This site on bacterial acyl carrier protein sets greasy side chains among acidic ones on a mostly helical surface. A binder has to cover the nonpolar patches while leaving nearby charges with either water or a polar partner.

The target sequence is: METKFLEQFTELLEMEQPVKLNDIFREYENWDSLAYLSVISFVDEEYGIVIPREEFGKMKTVKDIIDYIAANS

The starting binder is a nanobody, numbered sequentially along its chain: QVQLVESGGGMVQPGGSLRLSCAASGFTFSENLMAWVRRAPGKGPEWVSTILGGRDYTYYADSVKGRFTISRDNAKNTLYLQMNSLKPEDTALYYCARFRLIKTGDSPRITRYWGQGTQVTVSS

The two are predicted to dock like this:
């Protein structure tokens, strides 16, 4: 699950380098509100999980997103 | 073919209200994530609000929460943005956007379709 998510997240955000679990995603140079929309859209479409805005606001690392998906699957 | 046509922009004074509309065609409107995005002079695009496809779940940027309301009428294929308590900072070209996830194998991409935008100007 983590390995596939990391590969897909890298592709989704068009990152030049593979994404790592402990990356703080808001520190990516290309992070913006459109990146946010891409992530919530992807999680909804792929996992059927709606991440409320306030819950996303608590997340710092890529691992935090993965852990939320696992807890709500 | 996909078309998104925004309307309802104009000039209003601070504290005023406007309702933007976006007429959509060429896709299954009710199943697609729709968003409003704005571009202020000299700035890049800023996300405003989103409504999820197939769900009535809505998201708002902190700068507009409590003042703007996104909605849609699936029978009319129309997306709306009700904007209240407008501020000069809300001045921008407002775009209706459709977000669609596509996959080539396991490689996801978000495709984005935009209208031409409708101008909102908030000034004294």
């Amino acid at each position: 699950m983590e390995t596939k998510f990391l590969e897909q997240f890298t592709e989704l955000l068009e990152m030049e380098q593979p994404v790592k679990l402990n990356d703080i995603f808001r520190e990516y140079e290309n992070w913006d509100s459109l990146a946010y929309l891409s992530v919530i859209s992807f999680v909804d479409e792929e996992y059927g999980i709606v991440i409320p805005r306030e819950e996303f606001g608590k997340m710092k690392t890529v691992k935090d997103i993965i852990d939320y998906i696992a807890a709500n699957s | 073919q996909v078309q998104l046509v925004e309307s309802g922009g104009g000039m209003v004074q601070p504290g005023g209200s406007l309702r933007l509309s976006c007429a959509a065609s060429g896709f299954t409107f009710s199943e697609n994530l729709m968003a409003w995005v704005r571009r202020a002079p000299g700035k890049g695009p800023e996300w405003v609000s989103t409504i999820l496809g197939g769900r009535d779940y809505t998201y708002y940027a902190d700068s507009v929460k409590g003042r703007f309301t996104i909605s849609r009428d699936n029978a009319k294929n129309t997306l709306y943005l009700q904007m209240n308590s407008l501020k000069p900072e809300d001045t921008a070209l407002y775009y209706c956007a459709r977000f669609r996830l596509i996959k080539t194998g396991d490689s996801p991409r978000i495709t984005r379709y935009w209208g031409q935008g409708t101008q909102v100007t908030v000034s004294s």

All structures and binding changes here are computed predictions, not measurements. Every substitution is made in the binder, on the running best.

## Position 55

Would Arg55→Tyr hurt the binder's grip? Yes, predicted binding falls sharply. In CDR2, Arg55 forms a salt bridge with target Asp44, rests against target Val50 and hydrogen-bonds to the backbone of target Gly48. The tyrosine design has no reliable pose, but losing the charge pair is a plausible cause.

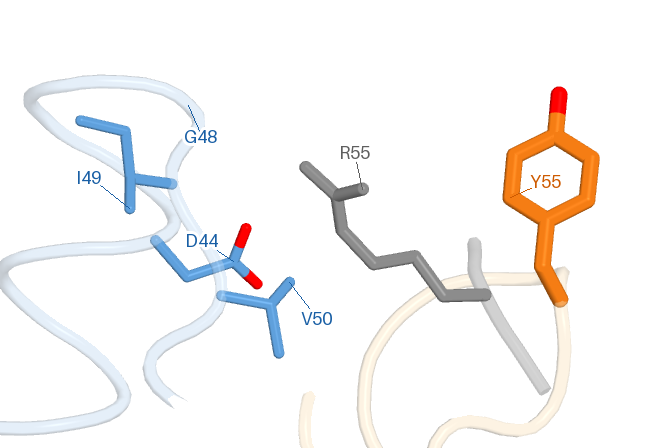
Arg55→Tyr near target Asp44, Gly48 and Val50, with the old side chain gray, the new one orange and target residues blue. Only one of the repeated predictions is pictured each time, with dashes for its possible hydrogen bonds; some don't hold up in repeat predictions, and the text doesn't count them.

## Position 108

Does Pro108→Val improve binding? No, it is predicted to be roughly neutral, and proline stays. Both residues touch target Gln8, Leu12 and Phe42 from CDR3. Valine's backbone and binder Ser107 gain hydrogen bonds to target Glu11, while binder Arg109 loses its salt bridge to target Glu14, perhaps an even trade.

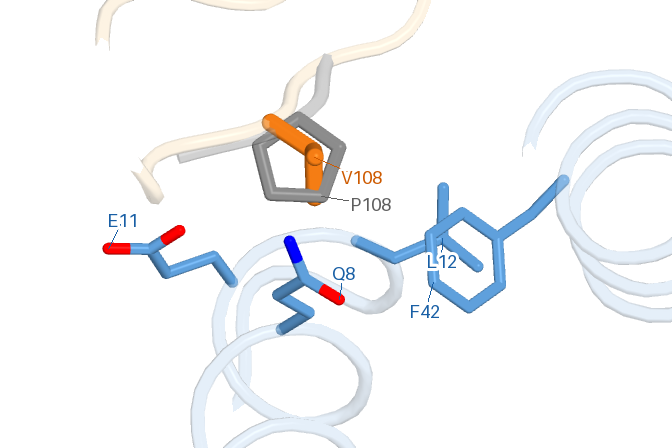
Pro108→Val beside target Gln8, Glu11, Leu12 and Phe42.

## Positions 33, 99, 107 and 108

Is the design with Leu33→Met, Phe99→Gly, Ser107→Tyr and Pro108→Ala a weaker or stronger partner? Much weaker, the prediction suggests. Originally Leu33 meets target Ser41, Phe99 covers target Leu37, Ser107 grazes target Glu11 and Pro108 lies against target Phe42. No dependable pose emerges. Shrinking two nonpolar side chains may cost packing, though no substitution is isolated.

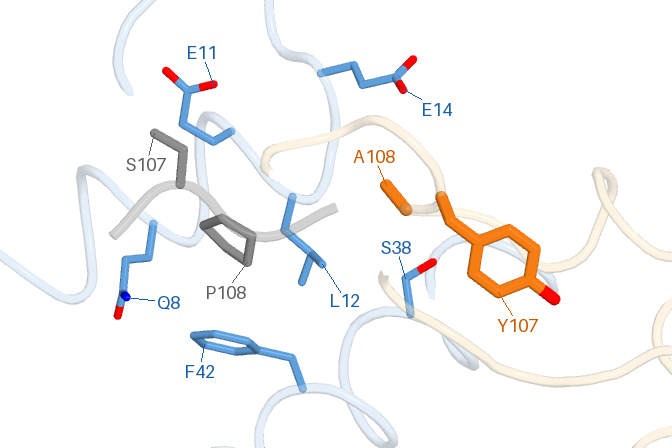
Pro108→Ala and Ser107→Tyr, laid onto the earlier pose, near target Glu11, Leu12 and Phe42.

## Positions 55, 59, 101 and 109

Would Arg55→Thr, Tyr59→Trp, Leu101→Val and Arg109→Asn loosen the grip? Yes, modelled binding weakens. The arginines take with them salt bridges to target Asp44 and Glu14. Tyr59's fit against target Ile40, Ile51 and Arg53 may also suffer, as may Leu101's against target Phe42, but the new arrangement is uncertain.

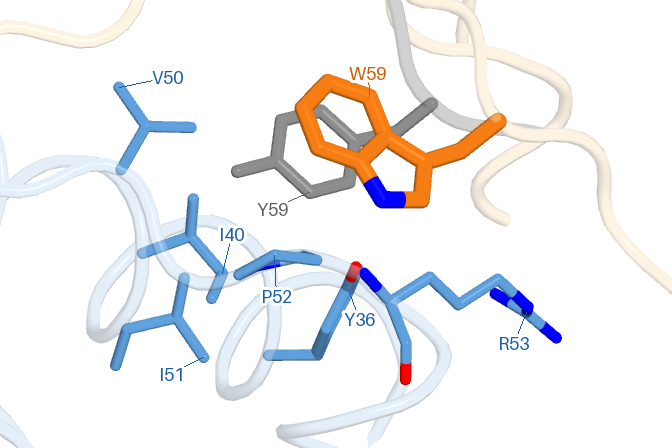
Tyr59→Trp beside target Ile40, Ile51 and Arg53.

## Positions 57, 101, 103 and 106

Do Tyr57→Leu, Leu101→Tyr, Lys103→His and Asp106→Ser improve binding? No, predicted binding is worse. Tyr57 and Leu101 originally cover target Val50 and Phe42, while Lys103 and Asp106 pair with target Glu46 and Lys4, respectively. Weaker charge pairing could contribute, although the new contacts cannot be placed.

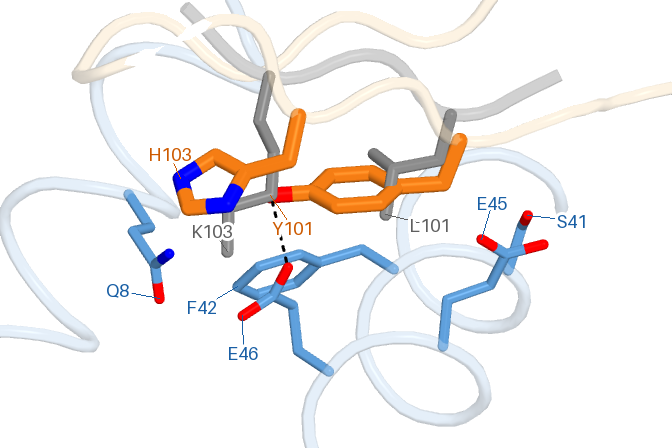
Leu101→Tyr and Lys103→His near target Phe42, Glu45 and Glu46.

## Position 52

Is the Leu52→Gly design a weaker or stronger partner? Weaker, as modelled. Leucine rests on target Val50, and glycine has no side chain to offer. The pose is unresolved, so lost hydrophobic contact is only the likely explanation.

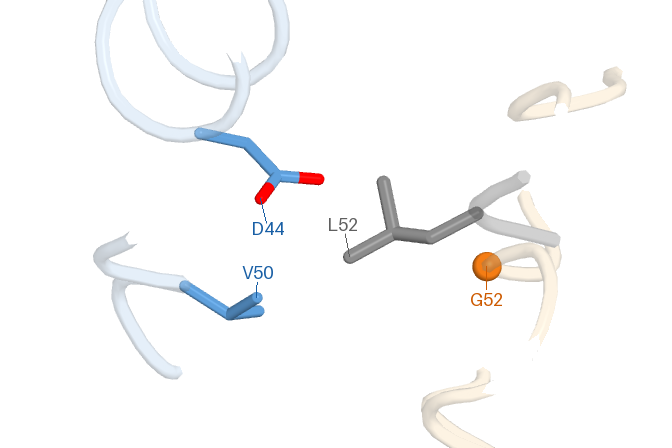
Leu52→Gly beside target Asp44 and Val50.

## Position 108

Would Pro108→Lys hurt the grip? Yes, it is expected to weaken binding. Lysine keeps contact with target Phe42 but leaves target Gln8 and Leu12, and pairs with target Glu46. Binder Lys103 loses that same partner, and binder Arg109 loses target Glu14. The new salt bridge thus seems merely to displace an old one, at a cost in packing.

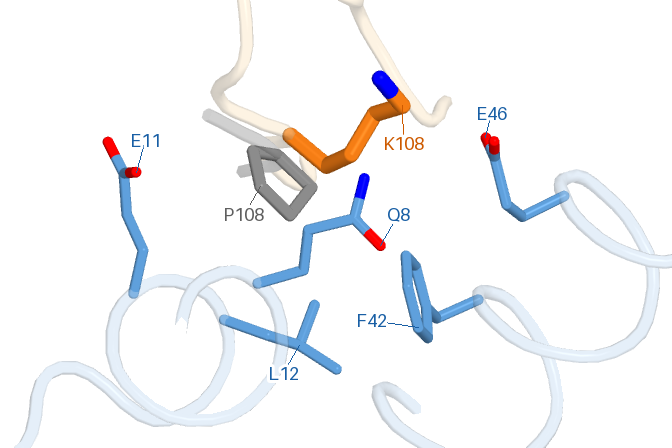
Pro108→Lys near target Gln8, Leu12, Phe42 and Glu46.

## Positions 101 and 106

Do Leu101→Arg and Asp106→Ser improve binding? No, computed binding worsens, with no trustworthy pose. Leu101 lies against target Phe42 and Glu45. Arginine might suit the glutamate, but perhaps covers the aromatic ring poorly, and serine cannot keep Asp106's salt bridge to target Lys4.

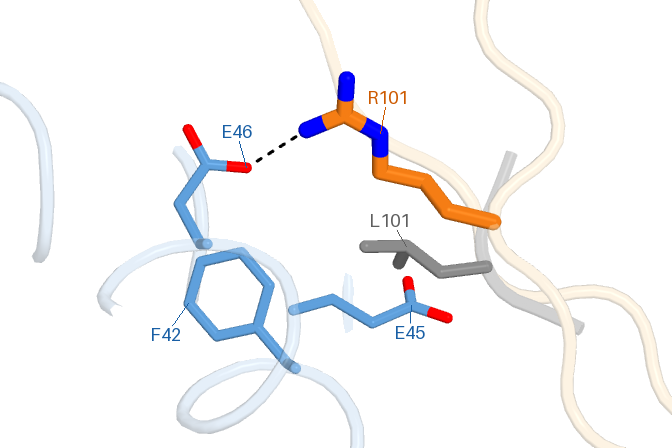
Leu101→Arg beside target Phe42, Glu45 and Glu46.

## Positions 28, 32, 106 and 108

Do Thr28→Ile, Asn32→Tyr, Asp106→Ser and Pro108→Val make a weaker or stronger partner? Weaker, by prediction. The two CDR1 residues have no steady target contact beforehand, and Val108 alone is neutral. Suspicion falls on losing Asp106's pairing with target Lys4, but without a clear pose, CDR1 effects remain possible.

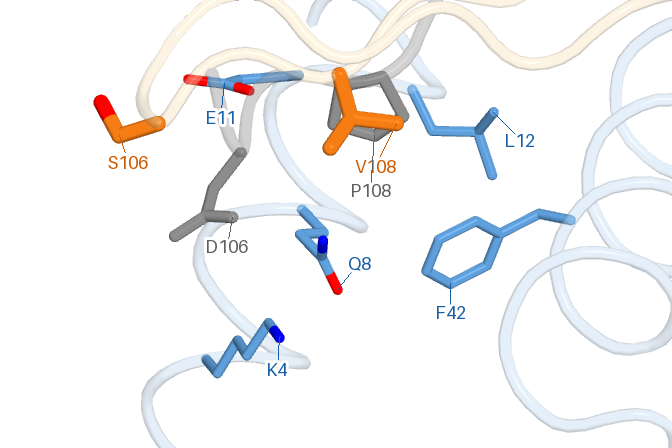
Pro108→Val and Asp106→Ser near target Lys4, Gln8 and Phe42.

## Position 103

Would Lys103→Asn hurt the grip? No, predicted binding holds steady, and the running best keeps lysine. Asparagine replaces the salt bridge to target Glu46 with a hydrogen bond and close packing. Other contacts shift too, but a neutral polar partner apparently suffices here.

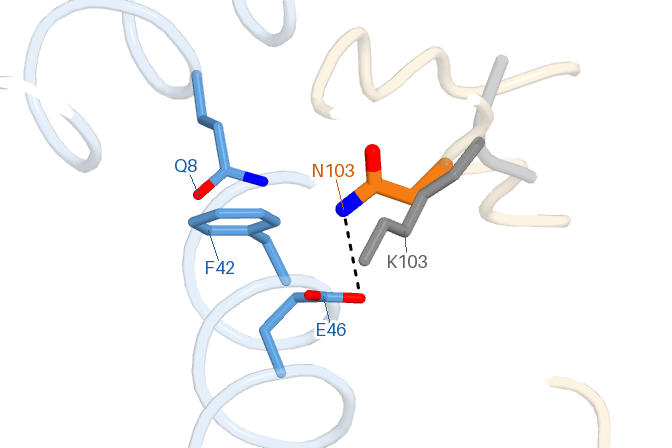
Lys103→Asn beside target Gln8, Phe42 and Glu46.

## Position 52

Does Leu52→Tyr improve binding? Yes, in the prediction, and this becomes the running best. Tyrosine keeps the contact with target Val50 and also reaches target Asp44, suggesting that its ring fills available space. Elsewhere, binder Ala35 gains contact with target Leu37 and binder Leu101 gains a backbone hydrogen bond to target Glu45, although binder Arg55 loses its bond to target Gly48.

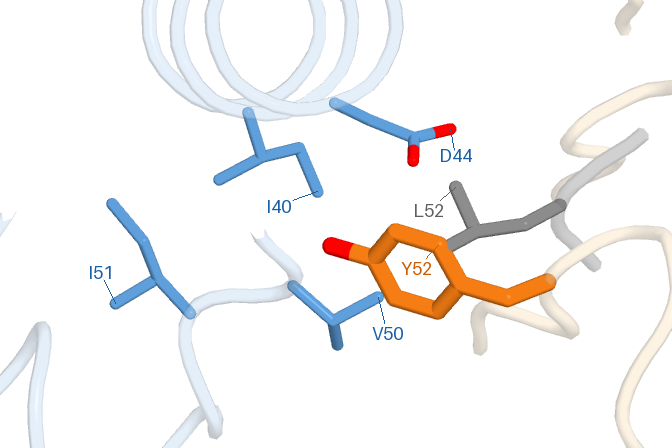
Leu52→Tyr near target Ile40, Asp44 and Val50.

## Positions 57 and 106

Is the design with Tyr57→Trp and Asp106→Tyr a weaker or stronger partner? Far weaker, as computed. Tyrosine cannot replace Asp106's charge opposite target Lys4, and tryptophan may crowd the spot where Tyr57 meets target Val50. The pose is too uncertain to separate these explanations.

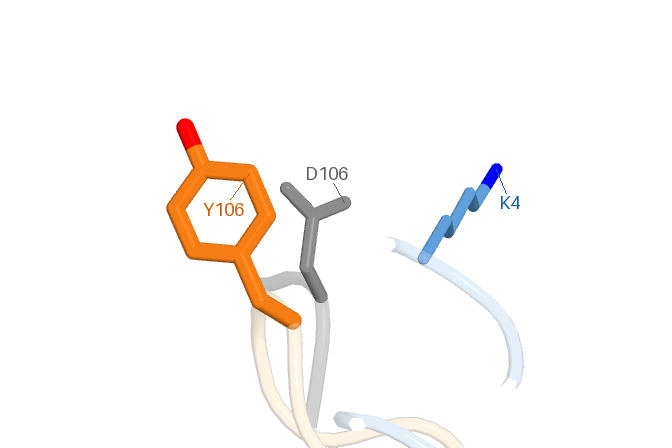
Asp106→Tyr beside target Lys4.

## Position 110

Would Ile110→Met hurt the grip? Yes, modelled binding drops steeply. Isoleucine nestles among target Leu12, Ser38 and Ser41. Methionine is also nonpolar, but longer and more flexible, and may fit poorly in this version of CDR3. No reliable structure confirms that.

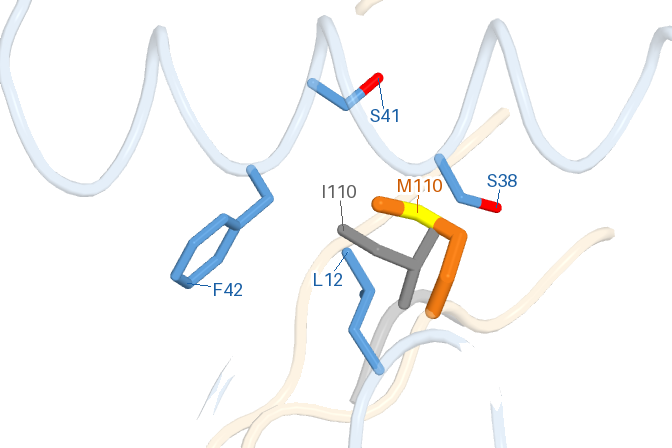
Ile110→Met among target Leu12, Ser38, Ser41 and Phe42.

## Positions 53, 108, 110 and 111

Do Gly53→Pro, Pro108→Val, Ile110→Met and Thr111→Asp improve binding? Yes, predicted binding improves, and all four carry forward. Met110 keeps isoleucine's contacts and adds target Phe42, which position 108 gives up. Val108 touches target Gln8 and hydrogen-bonds through its backbone to target Glu11. Pro53 only brushes target Asp44, and Asp111 has no steady contact.

Since methionine alone does badly and valine alone is neutral in the starting binder, the substitutions probably depend on one another. Valine may make room for methionine, but none can be credited individually.

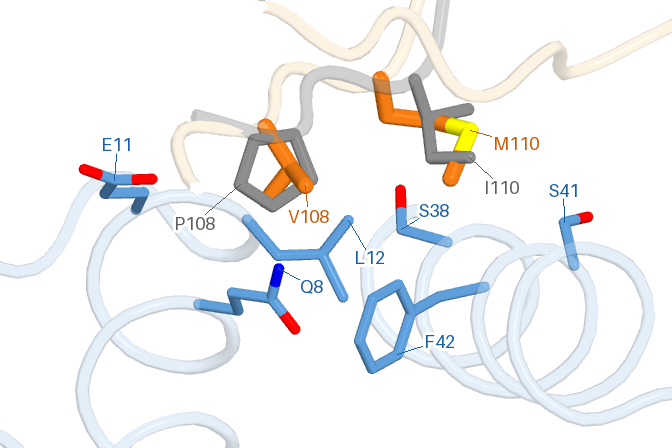
Ile110→Met and Pro108→Val near target Gln8, Glu11, Leu12 and Phe42.

## Positions 33 and 52

Do Leu33→Ile and Tyr52→Gly make a weaker or stronger partner? Much weaker, the prediction indicates. Position 33 moves from target Ile40 to target Ser41 and Glu45, while glycine abandons target Asp44 and Val50. The earlier glycine design points to position 52 as a cause, though isoleucine may contribute.

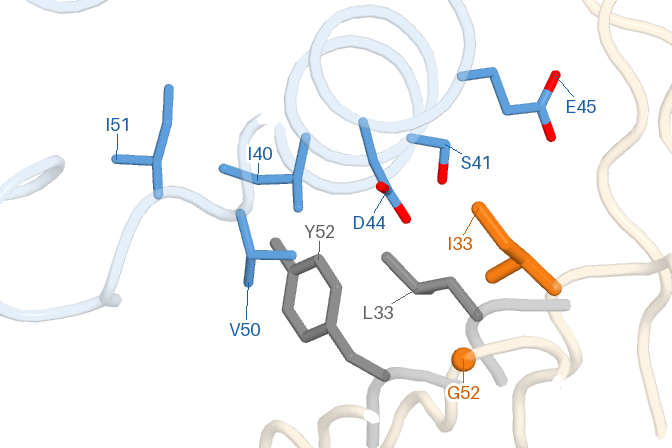
Leu33→Ile and Tyr52→Gly near target Ile40, Ser41, Asp44 and Val50.

## Positions 52, 53, 103 and 108

Would Tyr52→Leu, Pro53→Met, Lys103→Met and Val108→Gln loosen the grip? Yes, a large loss is predicted. The design gives up the ring against target Asp44 and Val50, the adjacent rigid proline and the charge facing target Glu46, and alters the side chain at target Gln8. With no settled pose, any of these could matter.

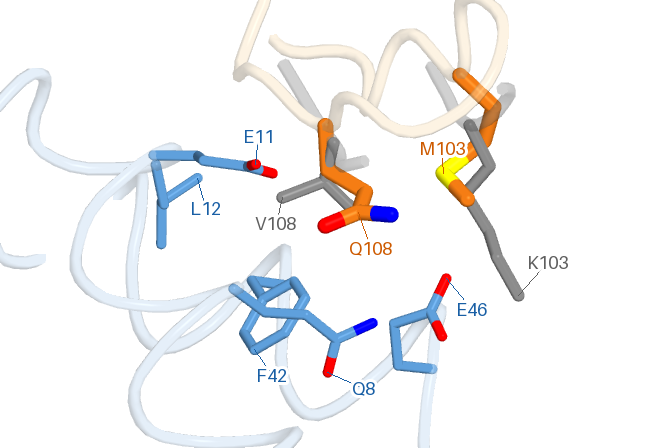
Val108→Gln and Lys103→Met near target Gln8, Glu11 and Glu46.

## Position 112

Does Arg112→Tyr improve binding? No, computed binding is far worse. Arginine only skims target Leu34 and Ser38. Tyrosine settles against that leucine, while binder Phe99 loses contact with it. This small exchange does not explain so large a drop.

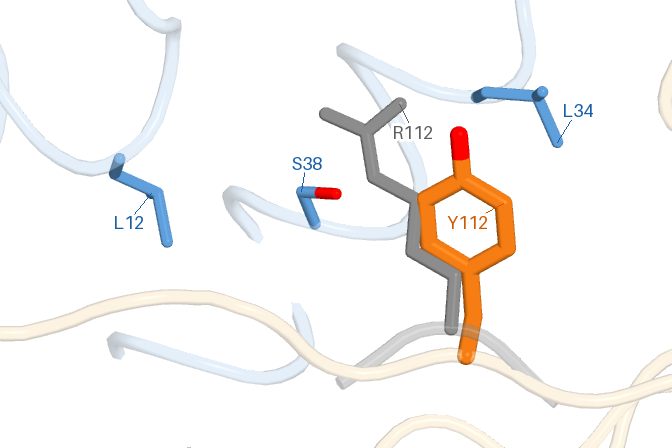
Arg112→Tyr beside target Leu12, Leu34 and Ser38.

## Positions 29 and 54

Is the design with Phe29→Leu and Gly54→Arg a weaker or stronger partner? Stronger, as modelled, and both substitutions are kept. Neither position steadily touches the target, before or after. In the binder's framework, Val37 gains contact with target Leu34 and Pro45 gains a backbone hydrogen bond to target Ser33. Altered loop shape or added positive charge near an acidic target could help, but the contacts establish neither.

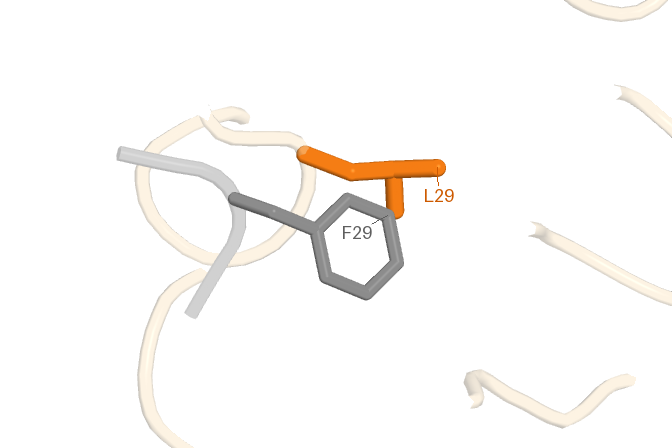
Phe29→Leu, with no target residue close enough to be drawn.

## What the target wants

The best design overall carries Phe29→Leu, Leu52→Tyr, Gly53→Pro, Gly54→Arg, Pro108→Val, Ile110→Met and Thr111→Asp. Its interface is confidently modelled, and it is predicted to bind far better than the start.

Its sequence is: QVQLVESGGGMVQPGGSLRLSCAASGFTLSENLMAWVRRAPGKGPEWVSTIYPRRDYTYYADSVKGRFTISRDNAKNTLYLQMNSLKPEDTALYYCARFRLIKTGDSVRMDRYWGQGTQVTVSS

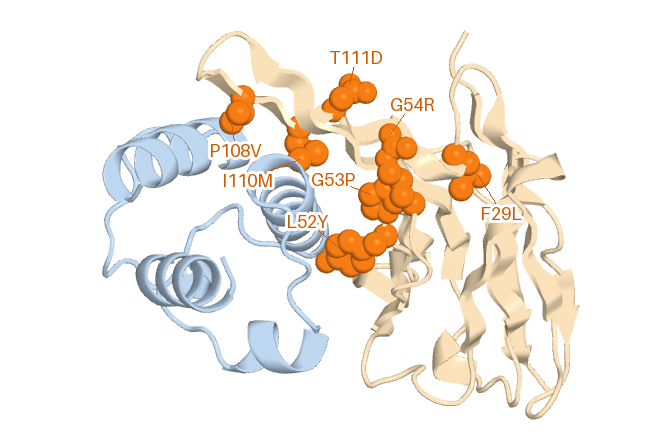
The final complex, with the target pale blue, the binder pale orange and side chains that differ from the start as orange spheres.

The predictions favor a nonpolar center with polar partners around it. Binder Trp47 and Phe99 cover target Leu37, while binder Leu101, Val108 and Met110 surround target Phe42, with methionine favored only alongside its accompanying substitutions. Binder tyrosines 52, 57 and 59 gather around target Val50, and at position 52 tyrosine outperforms leucine, which outperforms glycine.

At the rim, the predictions favor positive Arg55 opposite target Asp44, a lysine or asparagine at 103 opposite target Glu46, and probably negative Asp106 opposite target Lys4, although that position changes only in combinations. They argue against glycine at 52, lysine at 108, and tyrosine in place of arginine at 55 or 112.